Q: The target is the endolytic peptidoglycan transglycosylase RlpA from Pseudomonadota.

Target sequence: MIKHIVVAAALVTGCLSFSTGQSFAAGDQCGTASWYGPGFHGKTAASGETYNQNAMTAAHKTLPFGTKLKVTNQKTGKSVTVKINDRGPYHGSRVIDLSKAAASALGIVQAGTGKVCFTRV

Starting minibinder: DLEKEIVRTFIEIVANSKSPEEALKKFYEFIKKLFGEDSDKDLEKAVMFLFKNEDDVIKEAKERGYDPDEFRMRFRDFLRYYDYKANQ

Predicted structure:
């Protein structure tokens, strides 16, 4: 039905991280992140704000609108800060839907999804 | 006409499915009945049409007896689930 291509890439850098994982404090929420498709750009989000695919925003089921989250890619350790301005996702294993910009900065666009943890900041 | 049938069927599927996963499976089966087995592009076009016309779809759902606020929530959840699957 819906298809995707997983691109596996060997990444070798001269500046290797000595940490093989992220330390996540009690209270972090972890799970699968996805991101908005292009059809959402310009639509009104649940907060009443216009969704802008280029802004650092996200959807969460229950956090108050305006909440700032530090979202960390579990695989790479990359982090971004997003503002909650929308609701959902409500079903399945996804815990957050990111704007296109946030997903790109977090490095999960090509994979389609990513395992993340996040906490209020 | 075909657009009205697509809208009506979409509304009934989304309003009565337990999850966006179930809704997408049912809606794609309906699209396959209309357009044949290799209907991924037709599904994409139908989803884009529905979202482009979101206000009209919600109005039709209301006229059919569904709560428009709840239907909008389900519709948005469906659309983001569709994006999630398409992104993979």
């Amino acid at each position: 039905m819906i298809k995707h291509i997983v691109v596996a890439a060997a990444l070798v850098t001269g500046c290797l991280s000595f940490s093989t994982g992220q330390s996540f404090a009690a209270g972090d929420q972890c799970g699968t992140a996805s991101w908005y498709g292009p059809g959402f750009h310009g639509k009104t989000a649940a907060s009443g704000e216009t969704y802008n695919q280029n802004a650092m925003t996200a959807a969460h089921k229950t956090l108050p609108f305006g909440t700032k989250l530090k979202v960390t890619n579990q695989k790479t350790g990359k982090s971004v800060t997003v503002k909650i301005n929308d609701r959902g996702p409500y079903h399945g294993s996804r815990v957050i839907d990111l704007s296109k910009a946030a997903a790109s900065a977090l490095g999960i666009v090509q994979a389609g999804t990513g395992k993340v943890c996040f906490t209020r900041v | 006409d075909l657009e009205k049938e697509i809208v009506r069927t979409f509304i009934e599927i989304v309003a009565n499915s337990k999850s966006p996963e179930e809704a997408l499976k049912k809606f794609y089966e309906f699209i396959k009945k209309l357009f044949g087995e290799d209907s991924d592009k037709d599904l994409e076009k139908a989803v884009m049409f529905l979202f482009k016309n979101e206000d009209d779809v919600i109005k039709e759902a209301k006229e059919r007896g569904y709560d428009p606020d709840e239907f909008r929530m389900r519709f948005r959840d469906f659309l983001r689930y569709y994006d999630y699957k398409a992104n993979q």

A: Every structure and effect described here comes from computational prediction rather than measurement.

Q: The first round is K85E, in binder helix 4, where the lysine has no stable contact with the target. What happens?

A: Predicted affinity decreases, so the starting design remains the parent. The glutamate makes no stable contact either. Binder R80 gains contact with target D97, while binder N87 loses its hydrogen bond to the target's W35 backbone, so the cost may be indirect.

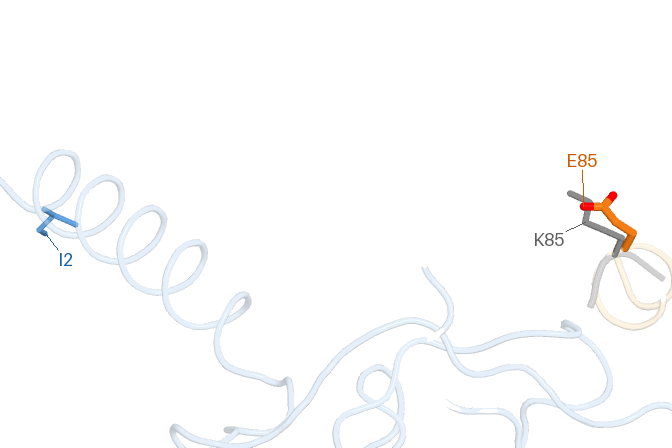
K85E with target I2, showing the old side chain in gray, the new one in orange and the target in blue. Each close-up shows one of several predicted models, with close polar atoms joined by dashes; a bond that most other predictions lack is treated as absent in the text.

Q: Binder S19 sits in a loop against target H91. What does S19F do?

A: It is predicted to be strongly deleterious. Phenylalanine still meets H91, but the binder shifts and loses hydrogen bonds to target Y36 and the backbones of W35 and Y90. The ring probably needs more room than this site offers.

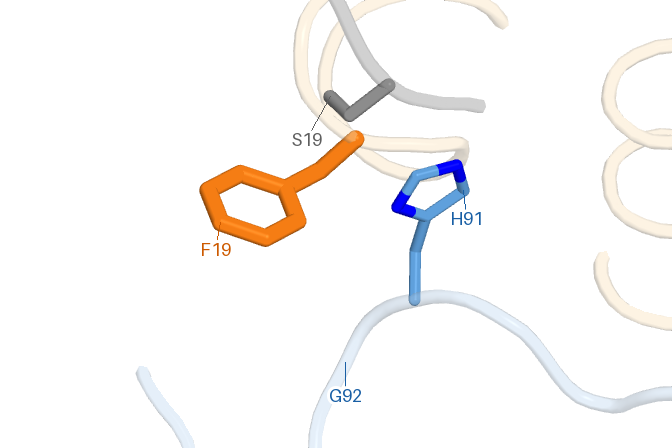
S19F with target H91 and G92.

Q: And M73V, in helix 4, where methionine rests on target Y90?

A: Predicted affinity increases, and this design becomes the parent. Valine only grazes Y90 in this model, so added contact does not explain the gain. A compact, less flexible side chain may be easier to accommodate.

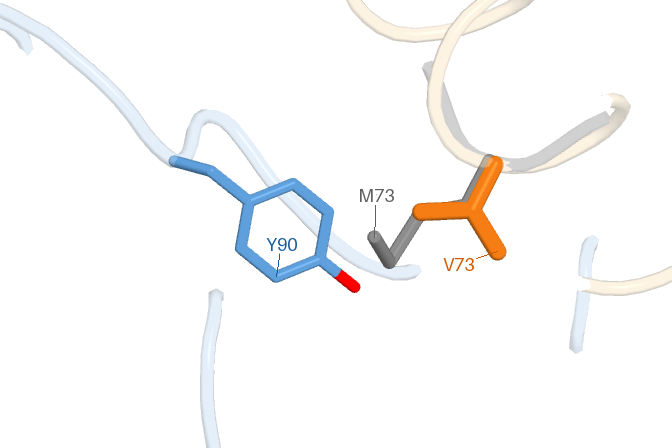
M73V with target Y90.

Q: Binder loop residue K18 just brushes target H91. How does K18Y fare?

A: The swap is predicted to be deleterious and is dropped. Tyrosine finds no lasting partner on the target, though losing so faint a contact hardly explains the result.

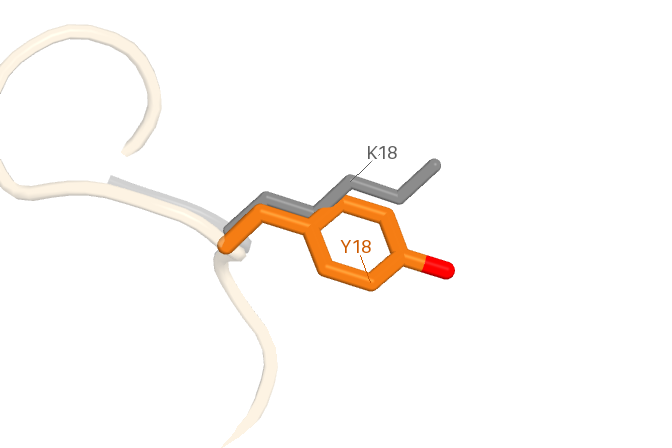
K18Y, with no target residue close enough to be drawn.

Q: R80, in binder helix 4, lies against target Y36 and F40, hydrogen-bonds to Y36 and the R87 backbone, and forms a salt bridge with D97. What about R80I?

A: Predicted affinity decreases sharply. The binder can no longer be placed reliably, probably because isoleucine has neither the reach nor the charge to serve that polar network.

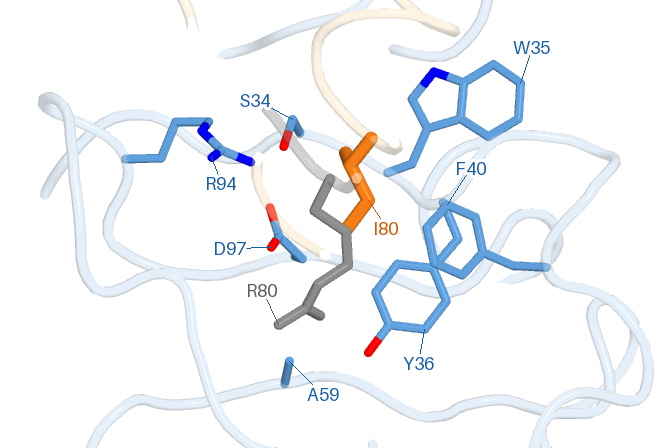
R80I with target S34, W35, Y36, F40, A59, R94 and D97.

Q: Back at the binder serine beside target H91, what comes of S19Q?

A: A large decrease in predicted affinity, so serine stays. Glutamine keeps the H91 contact and even adds a hydrogen bond to it, so the contacts do not explain the loss. Together with S19F, it suggests that this position needs a small residue.

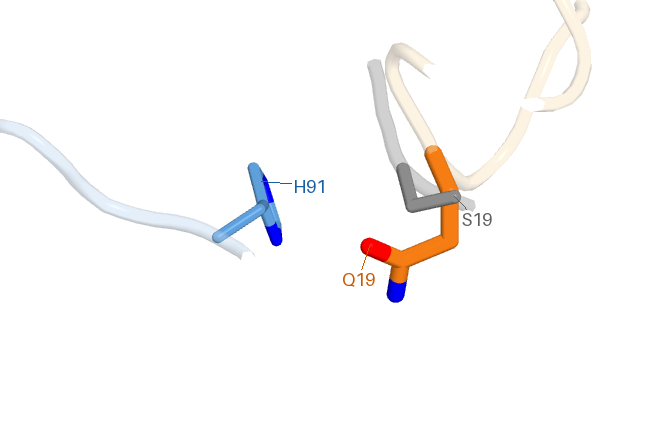
S19Q with target H91.

Q: N87, in binder helix 4, hydrogen-bonds to the target's W35 backbone and touches W35 and G112. How does N87Y compare?

A: It is predicted to be deleterious. Tyrosine lies against target W35, G37 and P38 but gives up the hydrogen bond and the G112 contact, apparently a poor trade.

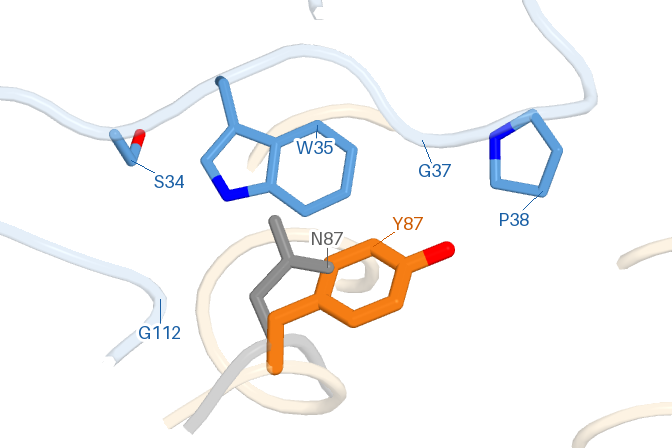
N87Y with target S34, W35, G37, P38 and G112.

Q: What about L79D, where the helix 4 leucine leans on target F40?

A: Predicted affinity decreases greatly, and no dependable binding arrangement emerges. Leucine suits the nonpolar surface of an aromatic ring, whereas aspartate would likely have to shed water there with nothing to offset its charge.

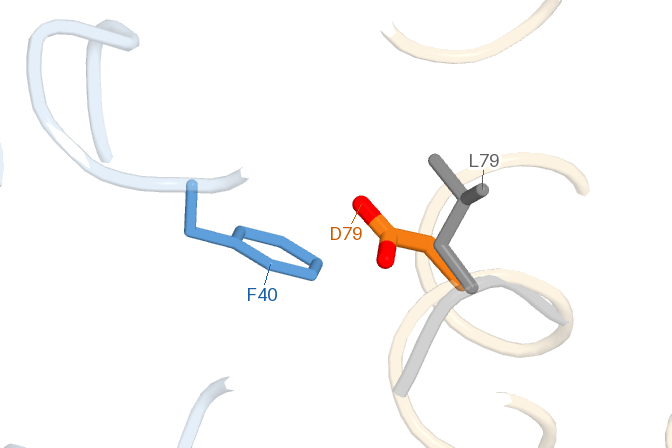
L79D laid onto the parent's pose, with target F40.

Q: R76, in the same binder helix, hydrogen-bonds to the backbone of target T44. What is the effect of R76Q?

A: This swap is predicted to be strongly deleterious, leaving the binder's placement uncertain. Glutamine can donate hydrogen bonds too, so arginine's length or charge may be what matters.

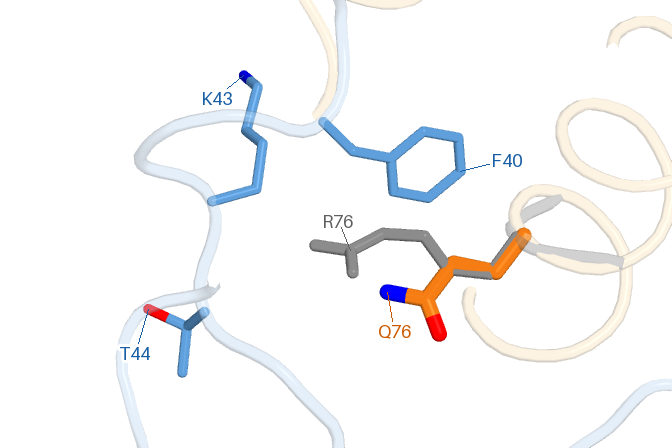
R76Q laid onto the parent's pose, with target F40, K43 and T44.

Q: Binder D83, also in helix 4, sits against target G37 and hydrogen-bonds to its backbone. And D83S?

A: Predicted affinity decreases steeply. Serine only skims target G37 and F40, and the bond from binder N87 to the target's W35 backbone disappears as well. Aspartate plausibly anchors this end of the helix by accepting a hydrogen bond that serine is too short to make.

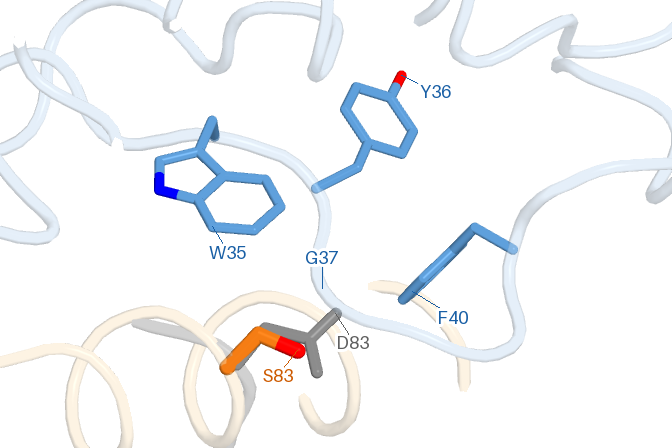
D83S with target W35, Y36, G37 and F40.

Q: In binder helix 3, F51 contacts target G39, F40 and K43, and its backbone hydrogen-bonds to K43. How does F51S turn out?

A: It is predicted to be highly deleterious. Serine keeps the backbone bond and adds another hydrogen bond to K43, which also gains a salt bridge from binder E54 and contact with binder R76. These additions apparently cannot replace the ring's packing.

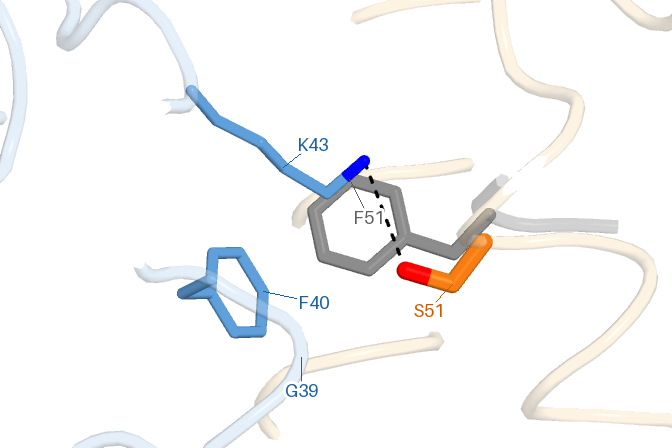
F51S with target G39, F40 and K43.

Q: What if the binder arginine that bonds to the target's T44 backbone becomes leucine, in R76L?

A: Predicted affinity decreases markedly, with no trustworthy model of the complex. Leucine's side chain cannot hydrogen-bond and, like glutamine, is shorter and uncharged, which again points to a need for arginine's reach or charge.

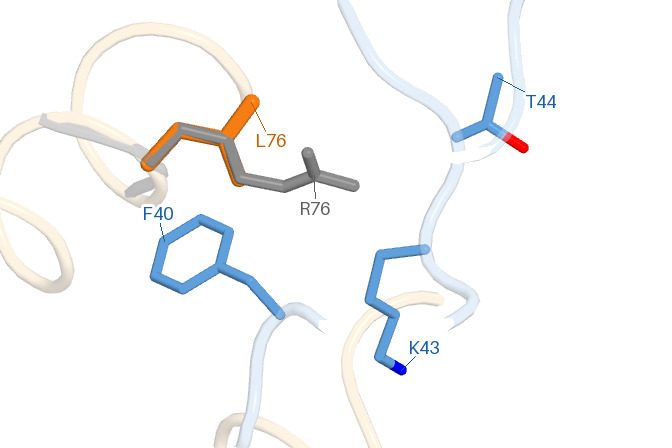
R76L laid onto the parent's pose, with target F40, K43 and T44.

Q: N87Q changes the binder asparagine that touches target W35 and G112 and bonds to the W35 backbone. What does this round give?

A: The swap is predicted to be beneficial and joins M73V in the parent. Glutamine preserves those interactions, and binder R80 gains packing against target D97. The extra methylene may let the amide reach its partner more comfortably.

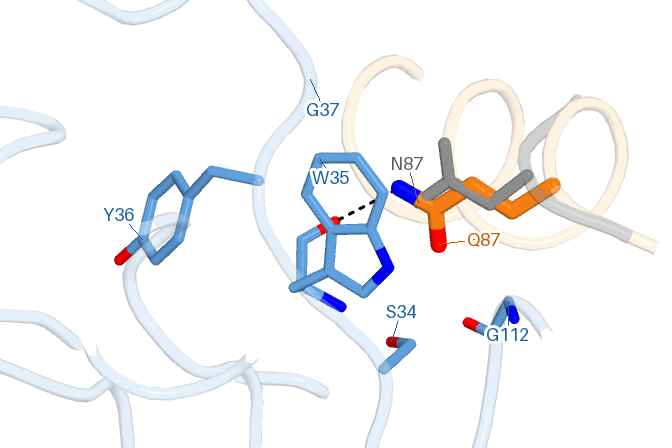
N87Q with target S34, W35, Y36, G37 and G112.

Q: Y81, in binder helix 4, makes only glancing contact with target R94. What about Y81F?

A: It is predicted to be neutral, and the parent keeps tyrosine. Phenylalanine touches R94 just as lightly, suggesting that the hydroxyl contributes little.

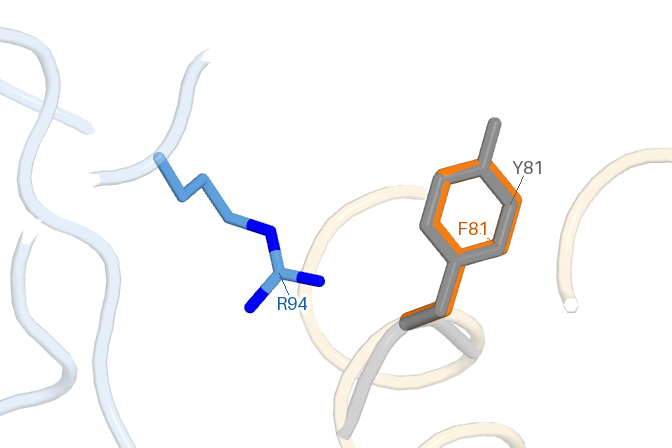
Y81F with target R94.

Q: Binder Q87 now holds the bond to the target's W35 backbone and the contacts with W35 and G112. What follows from Q87T?

A: Predicted affinity decreases substantially, and the binding geometry becomes unreliable. Threonine is probably too short for that bond, and its branching is less favorable in a helix.

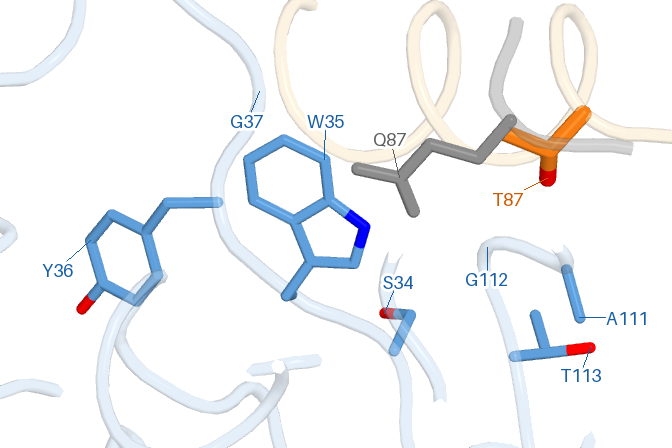
Q87T with target S34, W35, Y36, G37, A111, G112 and T113.

Q: And Y81K, at the binder tyrosine that grazes target R94?

A: That is predicted to be strongly deleterious, with no convincing placement of the binder. The faint original contact cannot account for this. Lysine may repel R94, or the ring shared by tyrosine and phenylalanine may support the binder's own fold.

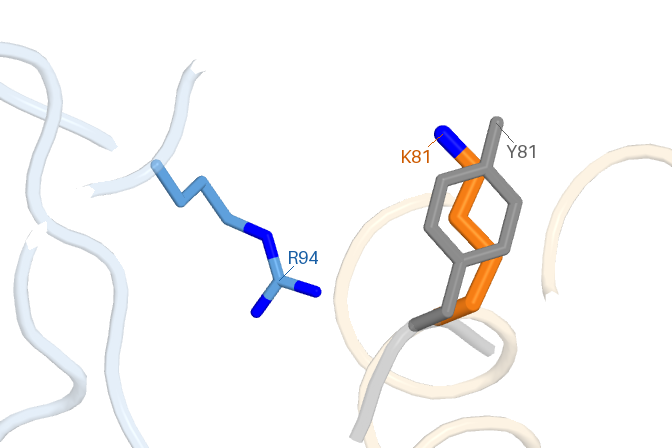
Y81K with target R94.

Q: In the current parent, binder V73 sits against target Y90. What does V73K do?

A: Predicted affinity decreases sharply, and the complex cannot be modelled with confidence. Methionine and valine both offer Y90 a nonpolar surface, so lysine's charge is the likely problem.

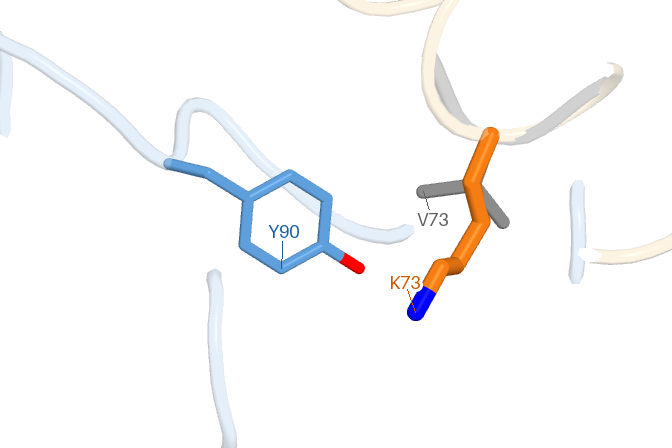
V73K laid onto the parent's pose, with target Y90.

Q: Which design is best overall?

A: The one carrying M73V and N87Q, which has higher predicted affinity than the start and a confidently modelled interface.

Final sequence: DLEKEIVRTFIEIVANSKSPEEALKKFYEFIKKLFGEDSDKDLEKAVMFLFKNEDDVIKEAKERGYDPDEFRVRFRDFLRYYDYKAQQ

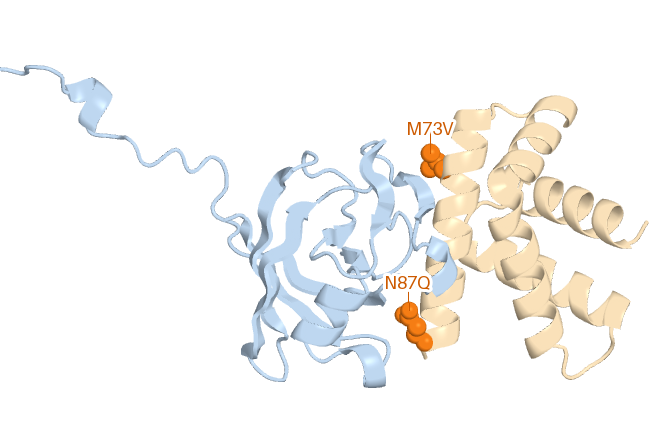
The whole final complex, with the target in pale blue, the binder in pale orange and the side chains that differ from the start as orange spheres.

Q: What does this target want from a binder?

A: The predictions favor a helix whose polar side chains reach the target's backbone: binder R72 and R76 to target T44, D77 to Y90, D83 to G37, and Q87 to W35. Binder R80 sits at the center, hydrogen-bonding to target Y36 and the R87 backbone and, in the final design, pairing with both D86 and D97. At binder position 87 an amide is preferred, glutamine over asparagine.

Around those bonds, the models favor nonpolar packing: binder F51 and L79 against target F40, and a compact valine at 73 beside target Y90. Binder Y84 covers target S34, R94 and T113, and binder P20 meets target H91, though neither was varied, nor were R72 and D77. Binder position 19 does best with the small serine, and 81 with an aromatic ring.

The predictions argue against enlarging binder residue 19, replacing the arginines at 76 and 80, or trimming F51, D83 or Q87 to a short hydroxyl side chain. They also disfavor aspartate at 79 and lysine at 73 or 81, and even binder K18 and K85, with little or no target contact, cannot be assumed free to change.